Designing a minibinder against a Dermacoccus DUF72 domain-containing protein

The binder covered a surface of the Dermacoccus DUF72 domain-containing protein formed by an exposed strand near the N-terminus, the loops at either end, and neighbouring strands. Every structure and outcome described here was computed, not measured.

Target sequence: MSTATRAQLRLGTSGWTYASWKGTVYPAGVADRVRLEYYAANLFDTVELNAGYYRWPALTSFEGWHRRQPDGFRMTVKAPKGLTHVGRLTALDEWLPHITPALDALGDRLGLFLVQLPPALQRDDALLDAFLTAMPSRFDIAV

Starting binder, 67 residues: ETVDIPLSGGKDLVIFFYPDDPDRPPRVLGASGEEAAALVEALQARTRRGLPIRFEATPDRLRIEIS

In silico complex, binder last:
């Protein structure tokens, strides 16, 4: 049930596949392959997808995650390490062809695009501003 | 118990917890410096104890209800 107050706050965890939750938070009858559905229906309003930080998933994975999420649920996507730490925000042209279709595939299930920066890069306001200007404006970015 | 935390208004807030690392503070997105720190402090002690928490938000504050 959607309310005005619920649209202003989302609570979640980093990931949804904690081993310690099997048989406890996830009841014994919840199969591993439907954990995201159970999580989104019963536990939390959002989740942070961390897996793409280390290896960016295939587009079909994002399409699958869109189908598995109920209306009103949001998936926040952490920016790839290749963009934030290795490329230090300067390789956006290389990454946009991979990121843009993935975030678009999440559609109305997309929460934030989370850009976690190394400390030295956090102090470079000009570079950060250029990056934010170059990202498609339809995505909500958190730094 | 009920805690009211002032917000700068109209923002979507996102809060992430880290269940496998209970000493790691929650991450708060959409709030600024002192706002974020107040939310982290209010949430961390309560979530570490495993207490049920209910949230209500208006444009100018977040209310945390703990049963």
């Amino acid at each position: 049930m959607s309310t005005a107050t619920r649209a202003q706050l989302r609570l979640g965890t980093s990931g949804w596949t904690y081993a310690s939750w099997k048989g406890t938070v996830y009841p014994a009858g919840v199969a591993d392959r439907v954990r995201l559905e159970y999580y989104a229906a019963n536990l939390f309003d959002t989740v942070e997808l961390n897996a793409g930080y280390y290896r960016w998933p295939a587009l079909t994975s994002f399409e699958g995650w869109h189908r598995r999420q109920p209306d009103g649920f949001r998936m926040t996507v952490k920016a790839p390490k290749g963009l934030t730490h290795v490329g230090r925000l300067t390789a956006l042209d290389e990454w946009l062809p991979h990121i843009t279709p993935a975030l678009d595939a999440l559609g109305d299930r997309l929460g934030l695009f989370l850009v976690q920066l190394p400390p030295a890069l956090q102090r470079d306001d000009a570079l950060l501003d250029a990056f934010l200007t170059a990202m498609p404006s339809r995505f909500d970015i958190a730094v | 118990e009920t805690v009211d935390i002032p917000l700068s208004g109209g923002k979507d807030l996102v809060i992430f917890f880290y269940p496998d690392d209970p000493d790691r503070p929650p991450r708060v997105l959409g709030a600024s410096g002192e706002e974020a720190a107040a939310l982290v402090e209010a949430l961390q002690a309560r979530t570490r104890r495993g207490l049920p928490i209910r949230f209500e938000a208006t444009p100018d504050r977040l209310r945390i209800e703990i049963s």

The binder's second strand paired with the target's through backbone hydrogen bonds from binder L13, I15 and F17 to target Q8, R10, G12 and S14. Each variant was built from, and compared with, the best design so far, called the current lead.

Variant 1. With I to L at position 15 and P to L at position 59, the model predicted impaired binding. Binder I15 had rested against target L9 and L11, while binder P59 had no steady contact. The variant could not be placed with confidence, leaving the cause unresolved.

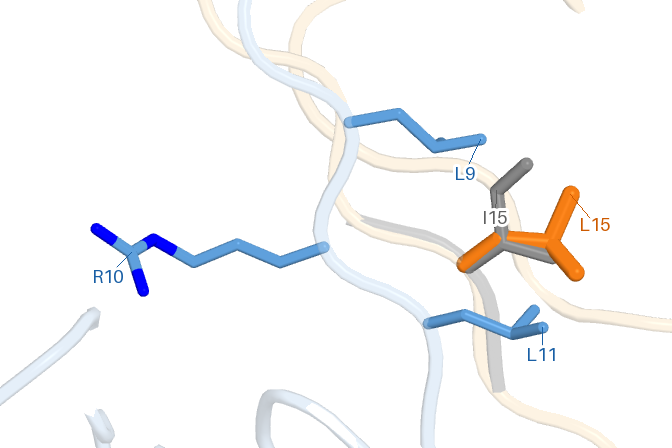
I15L beside target L9, R10 and L11, with the old side chain gray, the new one orange and target residues blue. Dashes in these pictures mark polar contacts in a single prediction; the description keeps to bonds found in a majority of the models.

Variant 2. F to H at position 16, F to S at position 17 and P to T at position 59 gave weaker predicted binding than the current lead. Binder H16 hydrogen-bonded to target T76 but lost the phenylalanine's packing against target G12 and T46. Binder S17 kept the backbone pairing, and T59 only grazed the target's N-terminus. A smaller, more polar ring may have suited the site less well.

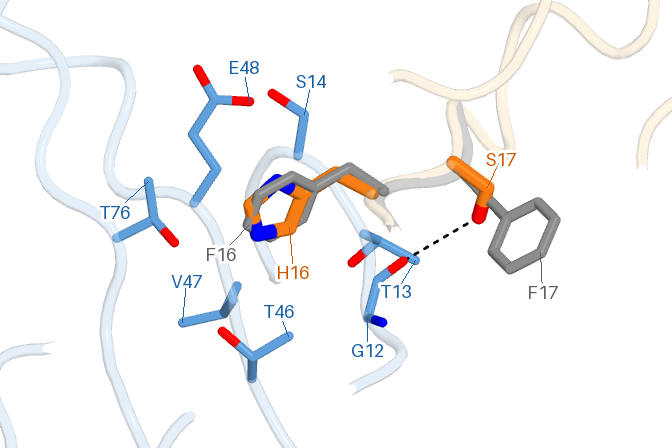
F16H and F17S near target G12, T13, S14, T46, V47, E48 and T76.

Variant 3. For V to D at position 14 and Y to T at position 18, the computed verdict was neutral. Binder D14 traded contact with target L112 for a salt bridge to target R10, which binder D12 also reached. Binder T18 barely met target S14, where tyrosine had packed. New charge pairs may have offset lost packing, and the starting design stayed.

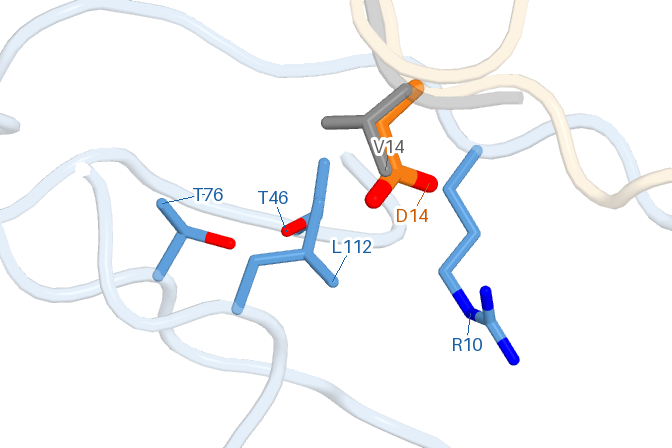
V14D with target R10, T46, T76 and L112.

Variant 4. With D to T at position 12 and A to L at position 57, predicted affinity improved. Both old residues had scarcely reached the target. Binder T12 now packed against and hydrogen-bonded to target Q8, binder L57 covered target A7, Q8 and L9, and binder K11 added a backbone bond to target Q8. This end of the interface appeared better filled, and both substitutions were carried forward.

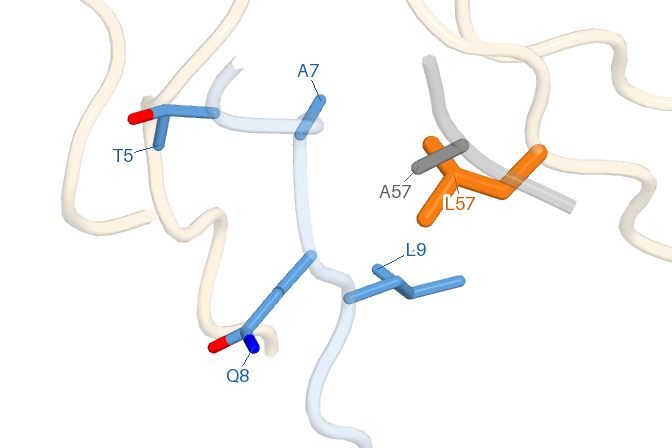
A57L with target T5, A7, Q8 and L9.

Variant 5. E to D at position 1, G to V at position 10 and V to T at position 14 brought an increase in predicted binding. None of these residues had more than marginal target contact before or after. Binder P59, however, settled against target T5 and A7, while binder T12 let go of target Q8. The benefit may have been indirect, and all three substitutions entered the current lead.

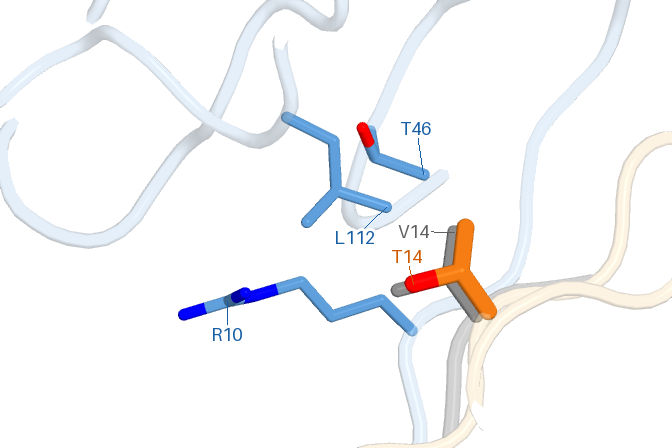
V14T with target R10, T46 and L112.

Variant 6. For F to Y at position 17, D to L at position 20 and L to E at position 57, the model predicted severely impaired binding. No reliable arrangement emerged. Binder F17 had paired with the target strand, and binder D20 had touched target Y18. Putting a charge where binder L57 had covered target A7 and L9 was one plausible cause among the three.

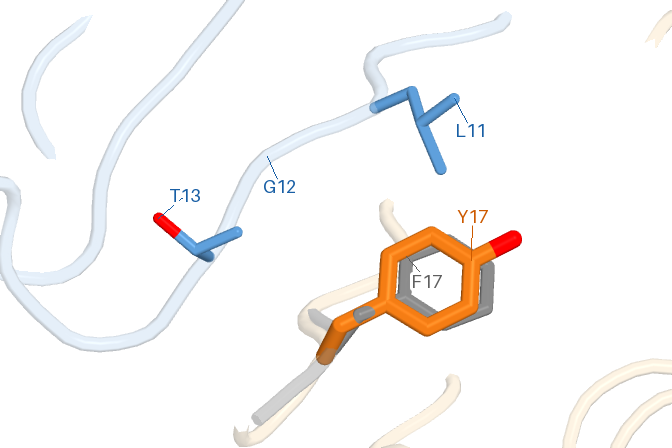
F17Y beside target L11, G12 and T13.

Variant 7. V to R at position 10 was predicted to bind more weakly than the current lead. The valine had brushed target A7, and the arginine merely brushed target T5. Binder P59 lost its packing on both, suggesting that the long, charged side chain unsettled this end of the interface.

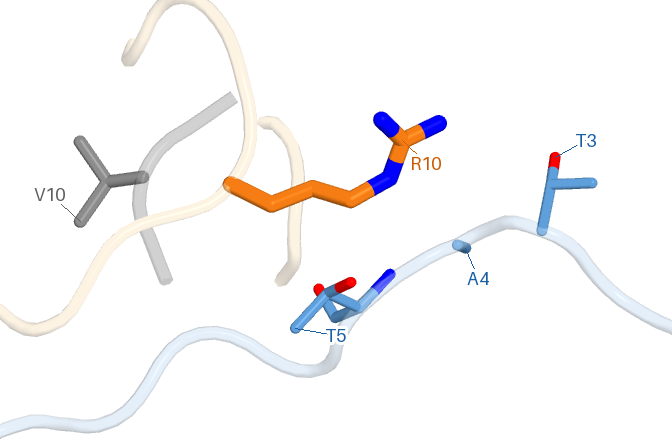
V10R near target T3, A4 and T5, with the old binder laid onto the new pose.

Variant 8. For P to L at position 59, the computed verdict was a large loss. Proline had lain against target T5, R6 and A7, whereas leucine met target A4 and T5. Proline's rigid ring probably helped shape this binder loop, which could also have mattered in variant 1.

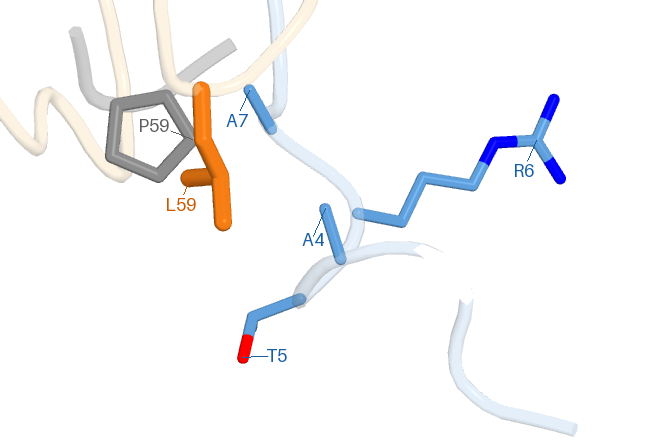
P59L with target A4, T5, R6 and A7.

Variant 9. With Y to L at position 18 and L to A at position 29, predicted affinity declined sharply. Binder L18 hardly touched target S14, and A29 largely withdrew from the nonpolar patch of target L112, L114 and A142. Since variant 3 had tolerated losing the tyrosine, the shortening at 29 was the likelier cause, though it was not tested alone.

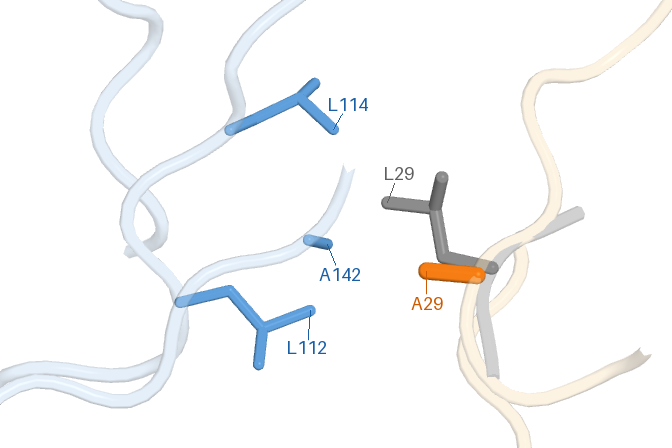
L29A facing target L112, L114 and A142.

Variant 10. F to L at position 17, P to M at position 19 and P to H at position 59 brought a steep decrease in predicted binding. Binder L17 kept the backbone bonds and added contact with target L11, while binder M19 retained proline's partners, target T13, Y18 and W21. Binder H59 barely reached target A7. That retreat echoed variant 8, but the three effects could not be separated.

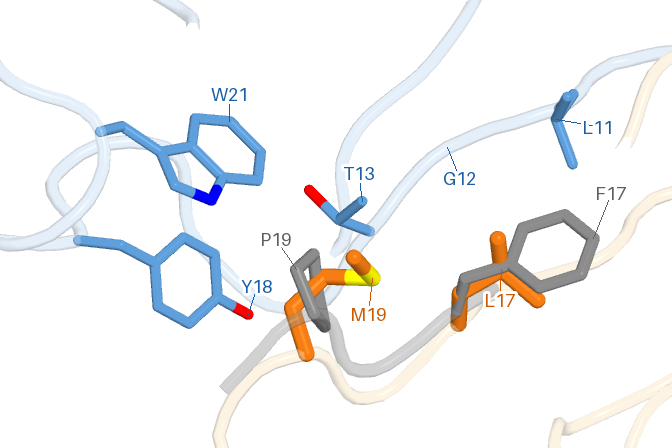
F17L and P19M with target L11, G12, T13, Y18 and W21.

Variant 11. For F to G at position 16, the model predicted greatly impaired binding. The ring had spanned target G12, T13, T46, V47, E48 and T76; glycine only grazed target G12. Removing the side chain presumably emptied this site and made the paired strand more flexible.

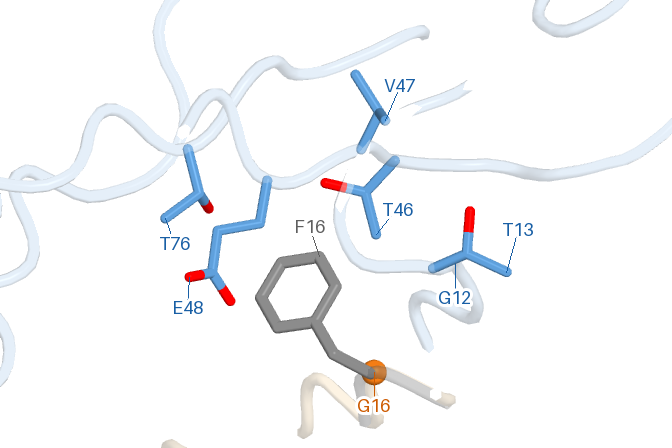
F16G with target G12, T13, T46, V47, E48 and T76.

Variant 12. P to W at position 19 was predicted to be about equivalent to the current lead, which was retained. Tryptophan kept contact with target Y18 and W21 but lost target T13, while binder Y18 gained a hydrogen bond to target E48. This aromatic edge seemed to accept extra bulk without rewarding it.

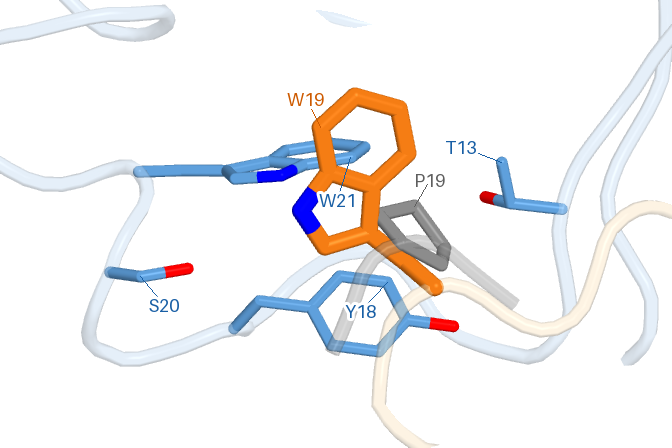
P19W with target T13, Y18, S20 and W21.

Variant 13. For I to Y at position 15 and D to F at position 20, the computed verdict was a heavy loss. The model found no dependable placement. Tyrosine may have crowded target L9 and L11, where isoleucine had fitted, although replacing binder D20 beside target Y18 could also have contributed.

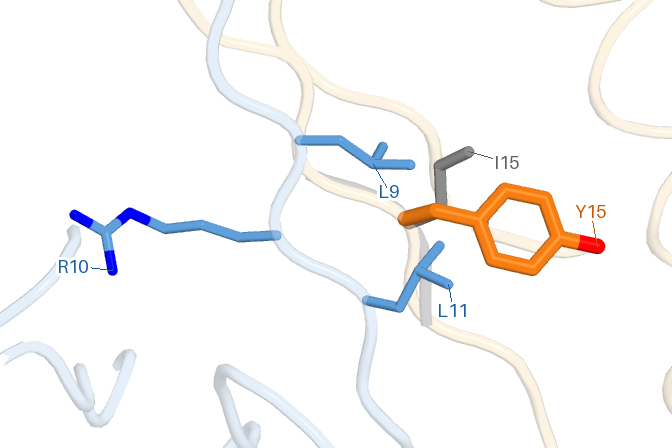
I15Y beside target L9, R10 and L11.

Variant 14. With R to V at position 46, predicted affinity improved. This position in the binder's helix had no steady target contact with either side chain, so the contacts offered no explanation. The substitution joined the current lead.

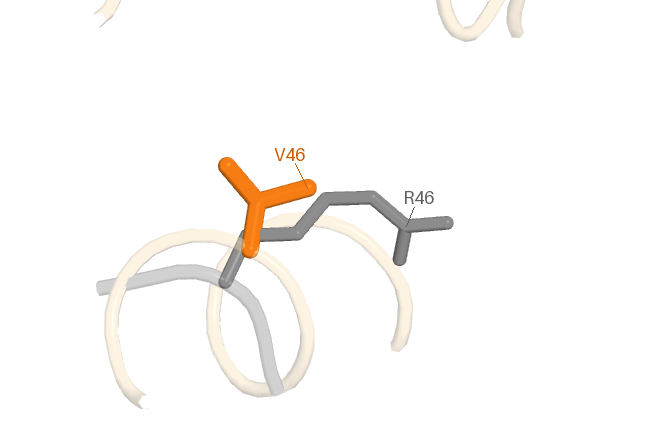
R46V, with no target residue close enough to be drawn.

Variant 15. F to S at position 17 and L to W at position 57 brought a large decrease in predicted binding. Binder S17 preserved the backbone bonds, W57 kept target A7 and L9 but lost Q8, and a salt bridge from binder R27 to target E48 disappeared. Either tryptophan's bulk or serine's lower hydrophobicity could have disturbed the fit.

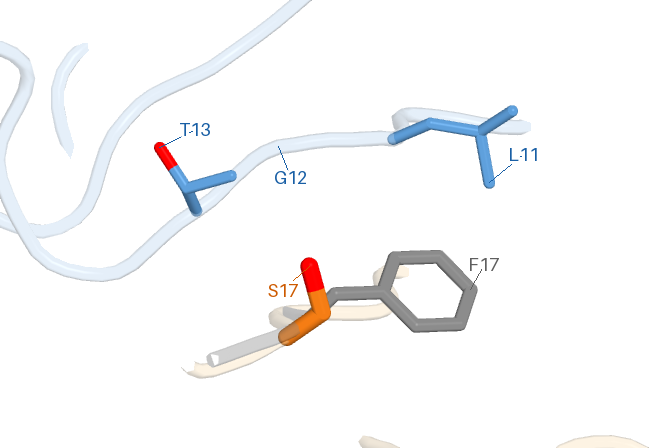
F17S beside target L11, G12 and T13.

Variant 16. For F to Y at position 55, the model predicted strongly impaired binding. Tyrosine still packed against target L9 and L11 and added a hydrogen bond to target D45, but the bridge from binder R27 to target E48 was lost. The new bond may not have repaid the cost of placing a hydroxyl beside this nonpolar patch.

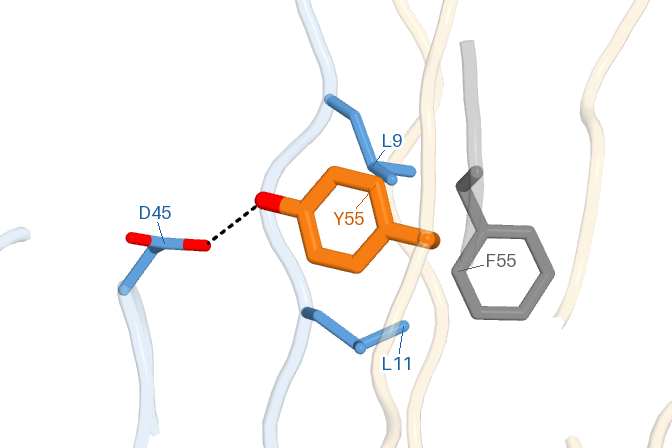
F55Y with target L9, L11 and D45.

The best design overall was variant 14, which combined R46V with the substitutions from variants 4 and 5. It was predicted to bind far better than the start, with a confidently modelled interface.

Final sequence: DTVDIPLSGVKTLTIFFYPDDPDRPPRVLGASGEEAAALVEALQAVTRRGLPIRFELTPDRLRIEIS

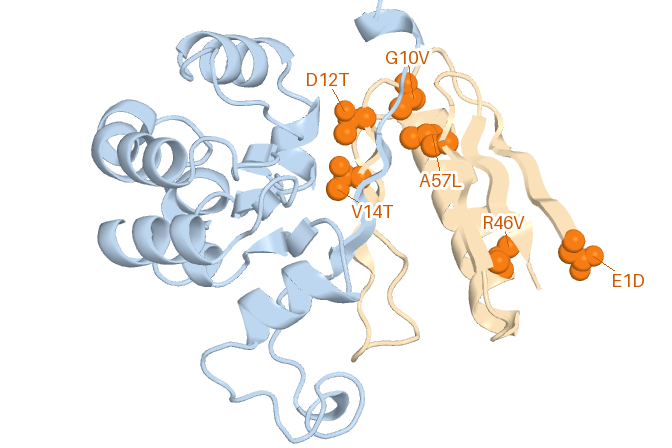
The whole final complex, with the target pale blue, the binder pale orange and side chains that differ from the start as orange spheres.

The predictions favored a binder that paired its strand with target Q8 through S14 and covered the surface on both sides. On one side, nonpolar binder I15, F55 and L57 covered target A7, L9 and L11, with proline preferred at binder position 59. On the other, binder F16 filled the site around target T46 and T76, binder L29 covered target L112, L114 and A142, and binder R27 reached target E48 and Q116. Binder positions 14, 18 and 19 appeared more tolerant.

The clearest substitutions to avoid, on these predictions, were glycine at binder position 16, tyrosine at 55, leucine at 59 and arginine at 10. Changes at binder positions 15, 17, 20 and 29 also fared poorly, but were only tried in combination. Overall, the model favored keeping well-fitted nonpolar packing over adding hydrogen bonds or salt bridges at its expense.